Engineer: The target is an ABM domain-containing protein from Roseobacteraceae: MKDIVAKTEPITIVVQFQTKPGQQDHAKEVVNRILRDVLAEEGNVNVQMFQDPDDPTKFLFIETFVSKAAETAHTQTPHMQRFYQEIAEPLDGESTLAYWRPYGLFEGAGARTVDFDLPN

The starting binder is a nanobody, numbered sequentially: QVQLVESGGGLVQAGGSLRLSCAVSGRISSNYAAGWFRQAPGKEREFVATITSSSTSTLYADSVKGRFTISRDTAKNMVFLQMNSLKIEDTALYYCAVLFLFAPPTLPDPDRYNYWGQGTQVTVSS

The two are predicted to dock like this:
């Protein structure tokens, strides 16, 4: 596979996976165990996490890194290595992964916020 | 902890066949993609073949299509590479690797694979 994006430019990955029936809370626990470490990676820009409103087994993650090299380094961290092993159990089959070039990331100036607690 | 051990390498004449085996051990789910990669001296590690966990999906490098067949025995956590019609250019150190949380674009990318064996040497003579 040839590089789609230059190694020094920011990159966004869009990951979708589905869990086995009834394993969605297990998958969330596995994700929660590594979220703080992922956010602390020097090359991480942000992480957005979604669950399908009609099918609780379906998940979407959008993650932006400062470079392709940073995304590669992310996959090789000890916390991600543990994550890959642990998430295999609740997952159902193959996931999807797409690479995107971020061209903008902005916070709204509206009066309201939606807050999510970082897991302990 | 996951460990991979390759076997089955050796010296073979061009046109011959070899069957490589990879034993995958550890406390792990069988939901992984397994791949074979190879590296000749002075060259980068290159993708050879990959097979996914519960599906029969396989992917091959163009240079080996029709000659190599990847397979697995999920119950025994074994992965195999049957190599037929071997060419001198197939000479390399062959590695088995596994990839958890796999997707189509990650399958041929060695940088995505989580655990690697030590490799088994395949040498094809004229």
């Amino acid at each position: 596979m040839k590089d789609i994006v230059a190694k020094t430019e920011p990159i966004t990955i869009v990951v979708q996976f589905q869990t086995k029936p009834g394993q969605q809370d297990h998958a969330k626990e596995v994700v929660n165990r590594i979220l703080r470490d992922v956010l602390a990676e020097e090359g991480n820009v942000n992480v957005q996490m979604f669950q399908d409103p009609d099918d609780p087994t379906k998940f979407l993650f959008i993650e932006t890194f400062v470079s392709k090299a940073a995304e590669t380094a992310h996959t090789q961290t000890p916390h991600m290595q543990r994550f890959y092993q642990e998430i295999a159990e609740p997952l159902d089959g193959e996931s999807t992964l797409a690479y995107w070039r971020p061209y903008g990331l902005f916070e709204g100036a509206g009066a309201r916020t939606v807050d999510f607690d970082l897991p302990n | 902890q996951v460990q991979l051990v390759e076997s089955g390498g050796g010296l073979v004449q061009a046109g011959g066949s070899l069957r490589l085996s990879c034993a995958v051990s550890g406390r792990i789910s069988s939901n992984y993609a397994a791949g074979w990669f190879r590296q000749a001296p002075g060259k980068e590690r290159e993708f050879v073949a990959t097979i996914t966990s519960s599906s029969t999906s396989t992917l091959y490098a163009d240079s080996v299509k029709g000659r190599f067949t990847i397979s697995r025995d999920t119950a025994k956590n074994m992965v195999f590479l049957q190599m037929n019609s071997l060419k001198i250019e197939d000479t390399a150190l062959y590695y088995c690797a596994v990839l958890f949380l796999f997707a189509p674009p990650t399958l041929p990318d060695p940088d995505r694979y989580n655990y690697w064996g030590q490799g088994t040497q395949v040498t094809v003579s004229s």

Analyst: All structures and outcomes here are computed predictions, untested by experiment.

Engineer: The first round is p.Ser29Ile + p.Phe100Met, in the binder's CDR1 and CDR3 loops. The start has no reliable pose, so the old contacts are unknown. Is predicted binding lower or higher?

Analyst: Lower, so the start stays. The pose remains uncertain and offers no explanation.

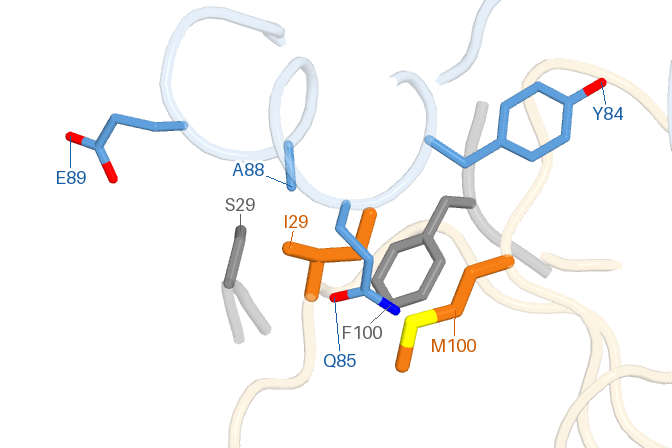
Close-up of p.Ser29Ile + p.Phe100Met, with old side chains gray, new ones orange, and target Tyr84, Gln85, Ala88 and Glu89 blue. Here and below, any dashes link polar atoms that lie close in one sampled model; only those that persist from model to model count as bonds in the text.

Engineer: True or false: p.Phe100Gly alone, removing a CDR3 ring with no known partners, would cost some binding.

Analyst: True, predicted binding falls. With no trustworthy pose, lost packing and added flexibility are both only possibilities.

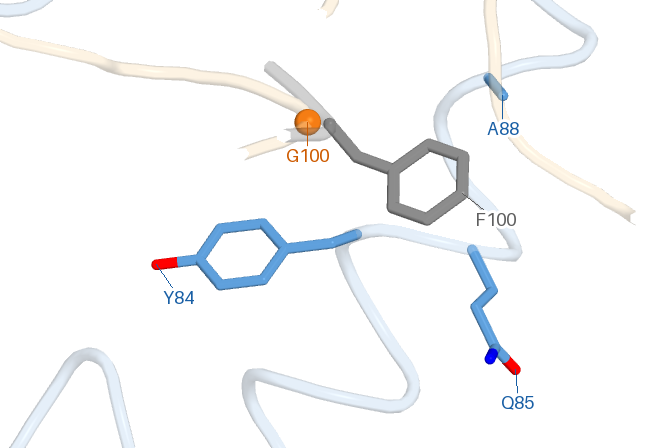
The p.Phe100Gly swap, with target Tyr84, Gln85 and Ala88.

Engineer: What is the expected outcome of p.Thr106Lys + p.Asn114Val, at CDR3 positions whose contacts are also unknown?

Analyst: Likely impaired relative to the start. One swap adds charge and the other removes an amide, but the binder still cannot be placed, and neither can be singled out.

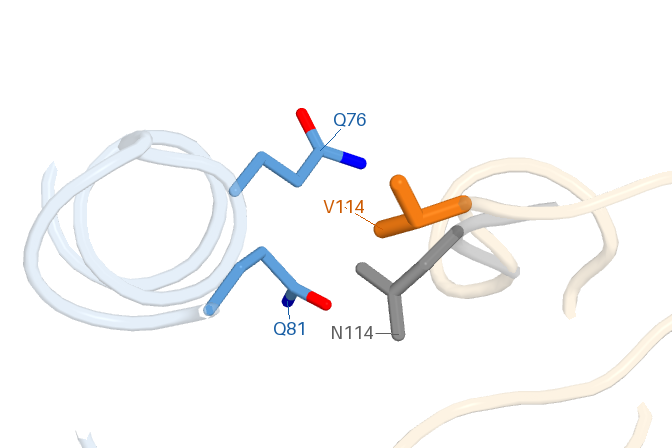
The p.Asn114Val swap with target Gln76 and Gln81, the old binder laid onto the new pose.

Engineer: Would you expect p.Pro104Arg + p.Asp111Ser, in the same unplaced loop, to destabilise the complex?

Analyst: Yes, it is likely destabilised. The loop becomes more positive and loses a proline, but no dependable pose ties either change to the result.

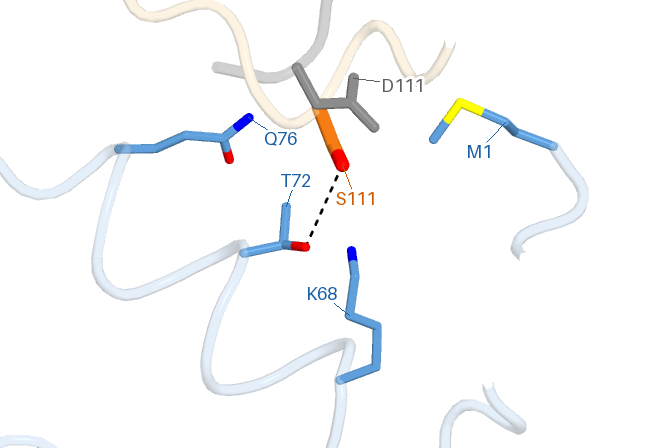
The p.Asp111Ser swap, with target Lys68, Thr72 and Gln76.

Engineer: Is modelled binding lower or higher after p.Thr106Asn + p.Arg112Lys, again at CDR3 residues without assigned partners?

Analyst: Lower, although polarity and charge are preserved. The placement stays too doubtful to say why.

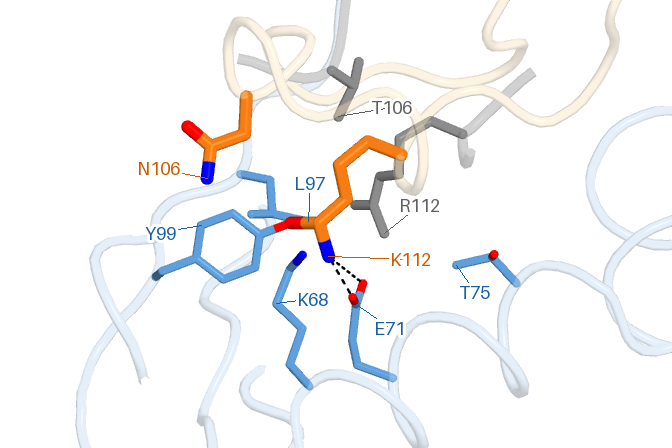
The p.Thr106Asn + p.Arg112Lys swaps, with target Lys68, Glu71, Thr75, Leu97 and Tyr99.

Engineer: True or false: p.Pro104Leu, replacing that unplaced CDR3 proline by itself, would cost binding.

Analyst: True, binding is predicted to drop, again without a pose to explain it. The start remains the best design so far.

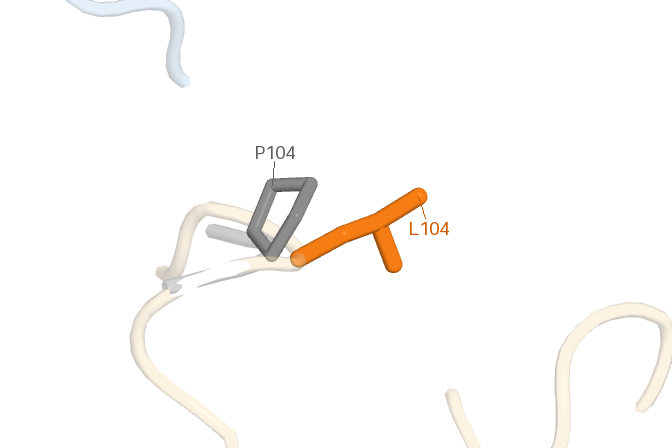
The p.Pro104Leu swap, with the old binder laid onto the new pose and no target residue near enough to draw.

Engineer: Give me the expected outcome of p.Leu101Phe + p.Tyr115Phe. Neither CDR3 residue has established contacts.

Analyst: Likely much improved, and both swaps carry forward. Binder Phe101 now nestles among target Val15, Phe17, Phe83, Tyr84, Leu91 and Ser95, while binder Phe115 rests against target Tyr84 and Gln85. A broad aromatic ring plausibly fills that largely hydrophobic patch better than leucine, though the gain belongs to the pair.

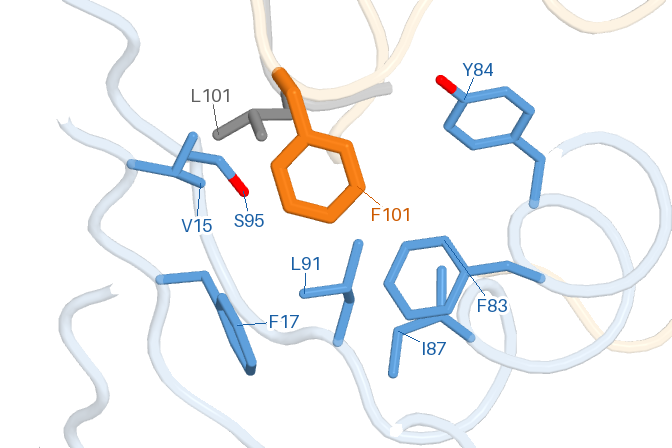
The p.Leu101Phe swap with target Val15, Phe17, Phe83, Tyr84 and Leu91, the old binder laid onto the new pose.

Engineer: Would p.Asn31Trp + p.Ser53Asn destabilise that complex? In CDR1, Asn31 touches target Gly93 and hydrogen-bonds to its backbone. In CDR2, Ser53 has no consistent partner.

Analyst: Yes, likely severely, so both are dropped. The binder no longer has a reliable placement. Tryptophan may be too bulky where a small amide meets the target's loop, but the swap at 53 could also contribute.

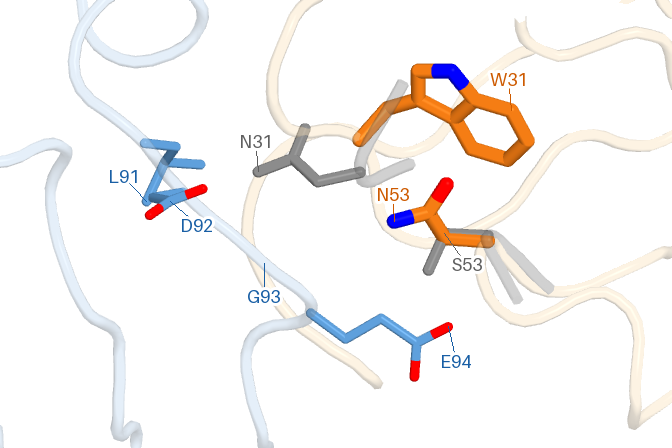
The p.Asn31Trp + p.Ser53Asn variant laid onto the earlier pose, with target Leu91, Asp92, Gly93 and Glu94.

Engineer: In CDR3, Phe102 only grazes target Thr96 and Leu97. Is predicted binding lower or higher after p.Phe102Tyr?

Analyst: Higher, making this the best design so far. Tyr102 just brushes target Glu94 and Leu97, and binder Phe100 loses its contact with target Ala88. A hydroxyl might suit this partly polar edge, but the contacts do not really explain the gain.

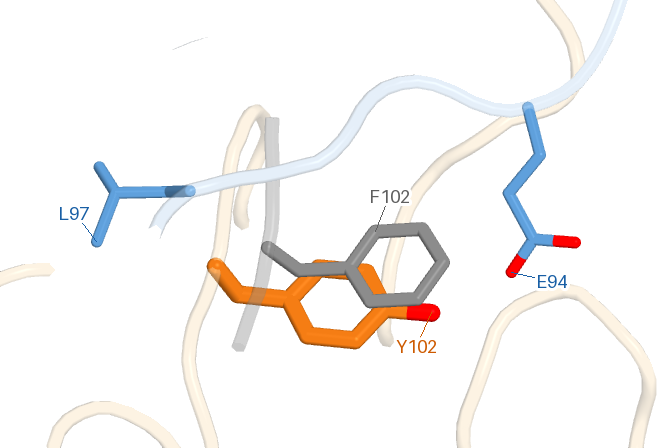
The p.Phe102Tyr swap, with target Glu94 and Leu97.

Engineer: The backbone of CDR3 Tyr113 hydrogen-bonds to target Gln76. True or false: p.Tyr113Asn would cost binding.

Analyst: True, some predicted binding is lost, so tyrosine stays. Asn113 makes no lasting contact. Binder Ser29 gains hydrogen bonds to target Ala88 and contact with Glu89. However, binder Asn31 loses its bond to target Gly93, and binder Phe101 and Ala103 part from target Ser95 and Tyr99, respectively. Such scattered changes suggest that the ring helps hold CDR3 in shape.

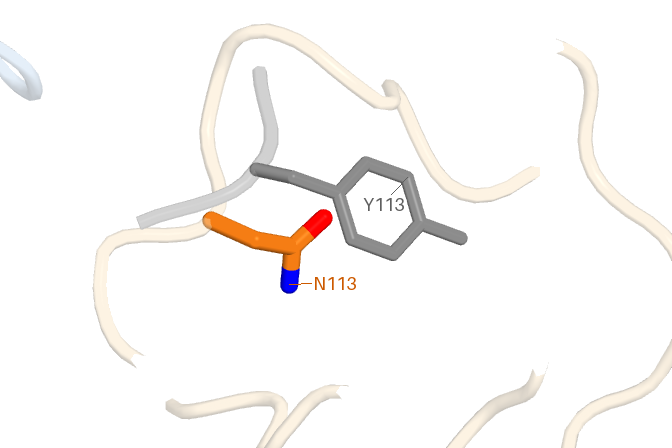
The p.Tyr113Asn swap, with no target residue near enough to draw.

Engineer: What do you expect from p.Thr52Asn + p.Asn114Gln? Thr52 in CDR2 has no regular partner, and Asn114 in CDR3 lies against target Tyr84.

Analyst: Binding is likely greatly impaired relative to the best design so far, and neither is kept. Asn52 skims target Glu94, while Gln114 still meets Tyr84. The longer amide may fit poorly, but these contacts do not account for so large a loss.

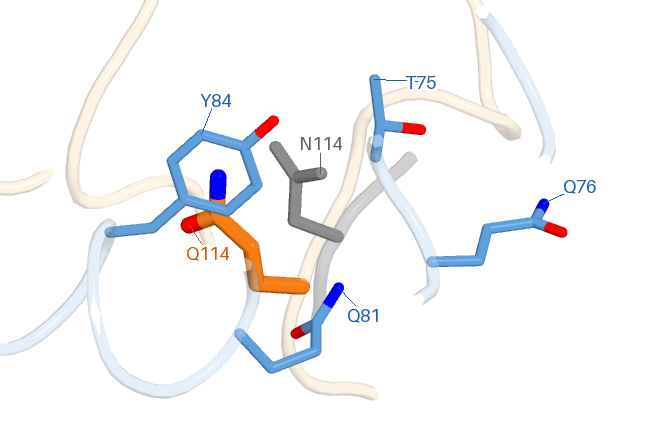
The p.Asn114Gln swap, with target Thr75, Gln76, Gln81 and Tyr84.

Engineer: Arg112 in CDR3 forms a salt bridge with target Glu71, touches Thr72 and hydrogen-bonds to Tyr99, but sits near the target's positive Lys68. Would p.Arg112Ala destabilise the complex?

Analyst: Yes, it likely would, so arginine stays. Ala112 keeps none of those contacts, though binder Phe100 regains target Ala88. Arginine's favorable interactions apparently outweigh the nearby repulsion.

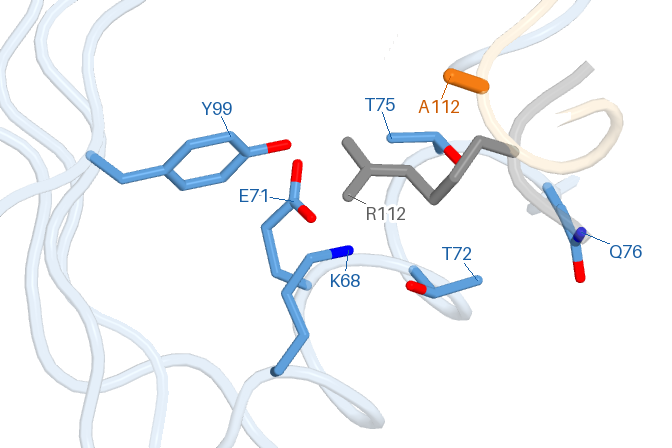
The p.Arg112Ala swap, with target Lys68, Glu71, Thr72 and Tyr99.

Engineer: In CDR3, Leu99 has no stable target contact, and Pro105 leans on target Tyr99. Is computed binding lower or higher after p.Leu99Gln + p.Pro105Gly?

Analyst: Higher, and both carry forward. Neither new residue consistently touches the target, but binder Arg112 is no longer close to target Lys68. The loop may settle in a way that eases repulsion, though either swap could be responsible.

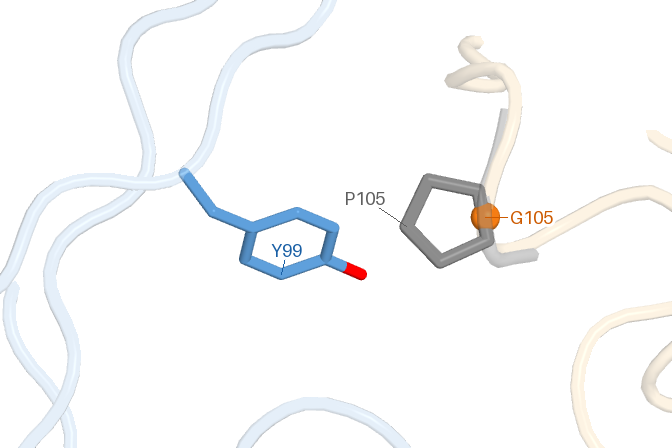
The p.Pro105Gly swap, with target Tyr99.

Engineer: True or false: p.Ser55Gly + p.Phe115Tyr would cost binding. Ser55 in CDR2 has no persistent contact, while Phe115 in CDR3 lies along target Gln81, Tyr84 and Gln85.

Analyst: True, the predicted loss is large, and both are dropped. Gly55 also lacks a partner. Tyr115 hydrogen-bonds to the backbone of target Gln81 but loses the ring's packing. That bond probably cannot replace a snug fit against the helix, although the glycine may also unsettle CDR2.

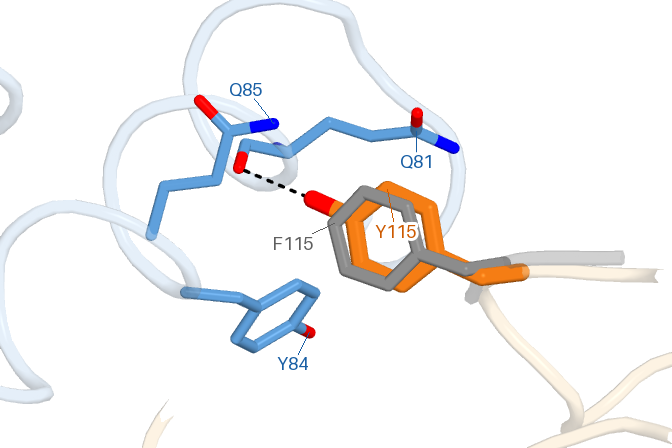
The p.Phe115Tyr swap, with target Gln81, Tyr84 and Gln85.

Engineer: What is the expected outcome of p.Phe100Leu + p.Phe101Pro? Both CDR3 rings touch target Tyr84, and Phe101 also meets target Val15, Phe17, Phe83 and Ser95.

Analyst: Likely impaired, so neither is kept. The pose shifts, with Leu100 against target Ala88, Leu91 and Gly93, and Pro101 against target Phe17, Leu91 and Ser95. Binder Arg27 trades target Gln85 and Glu86 for a salt bridge with Glu89, and binder Ile28 replaces Ser29 on target Ala88. Proline probably fills the hydrophobic patch less fully, though the two swaps cannot be separated.

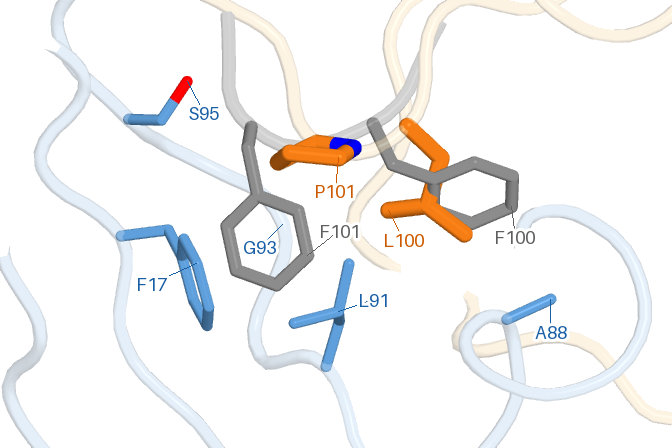
The p.Phe100Leu + p.Phe101Pro swaps with target Phe17, Ala88, Leu91, Gly93 and Ser95, the old binder laid onto the new pose.

Engineer: Which design is best overall?

Analyst: The one carrying p.Leu99Gln + p.Leu101Phe + p.Phe102Tyr + p.Pro105Gly + p.Tyr115Phe. It has a confidently modelled interface and is predicted to bind far better than the start: QVQLVESGGGLVQAGGSLRLSCAVSGRISSNYAAGWFRQAPGKEREFVATITSSSTSTLYADSVKGRFTISRDTAKNMVFLQMNSLKIEDTALYYCAVQFFYAPGTLPDPDRYNFWGQGTQVTVSS

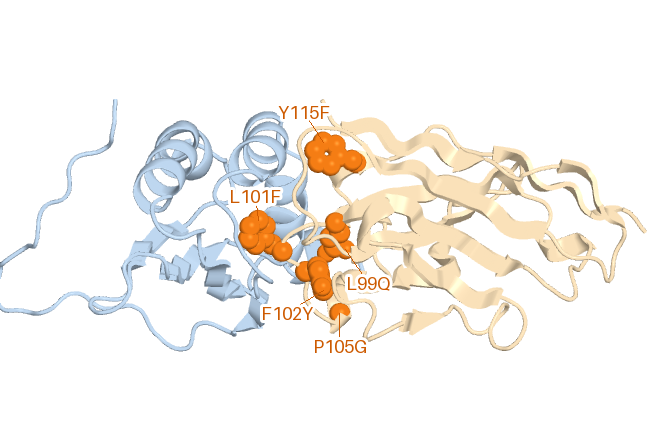
The whole final complex, with the target pale blue, the binder pale orange and side chains that differ from the start as orange spheres.

Engineer: What does this target want from a binder?

Analyst: The predictions favor an aromatic core in CDR3: Phe101 in the patch around target Val15, Phe17, Phe83 and Tyr84, Phe100 beside target Tyr84, and Phe115 along the helix bearing Gln81 and Gln85.

Around that core they favor polar partners. Binder Arg112 reaches target Glu71 and Tyr99. The short amides of binder Asn31 and Asn114 bond to the target backbone at Gly93 and Thr75, respectively, and binder Ser53 and Ser54 bond to target Glu94. Tyrosines at binder positions 102 and 113 and the Gln99 and Gly105 pair are also favored, despite little side-chain contact.

They argue against stripping the side chain at binder position 100 or 112, losing the ring at 113, or replacing Pro104. Bulk at 31, proline at 101, a longer amide at 114 and a hydroxyl at 115 also look unfavorable, though that evidence comes only from paired swaps.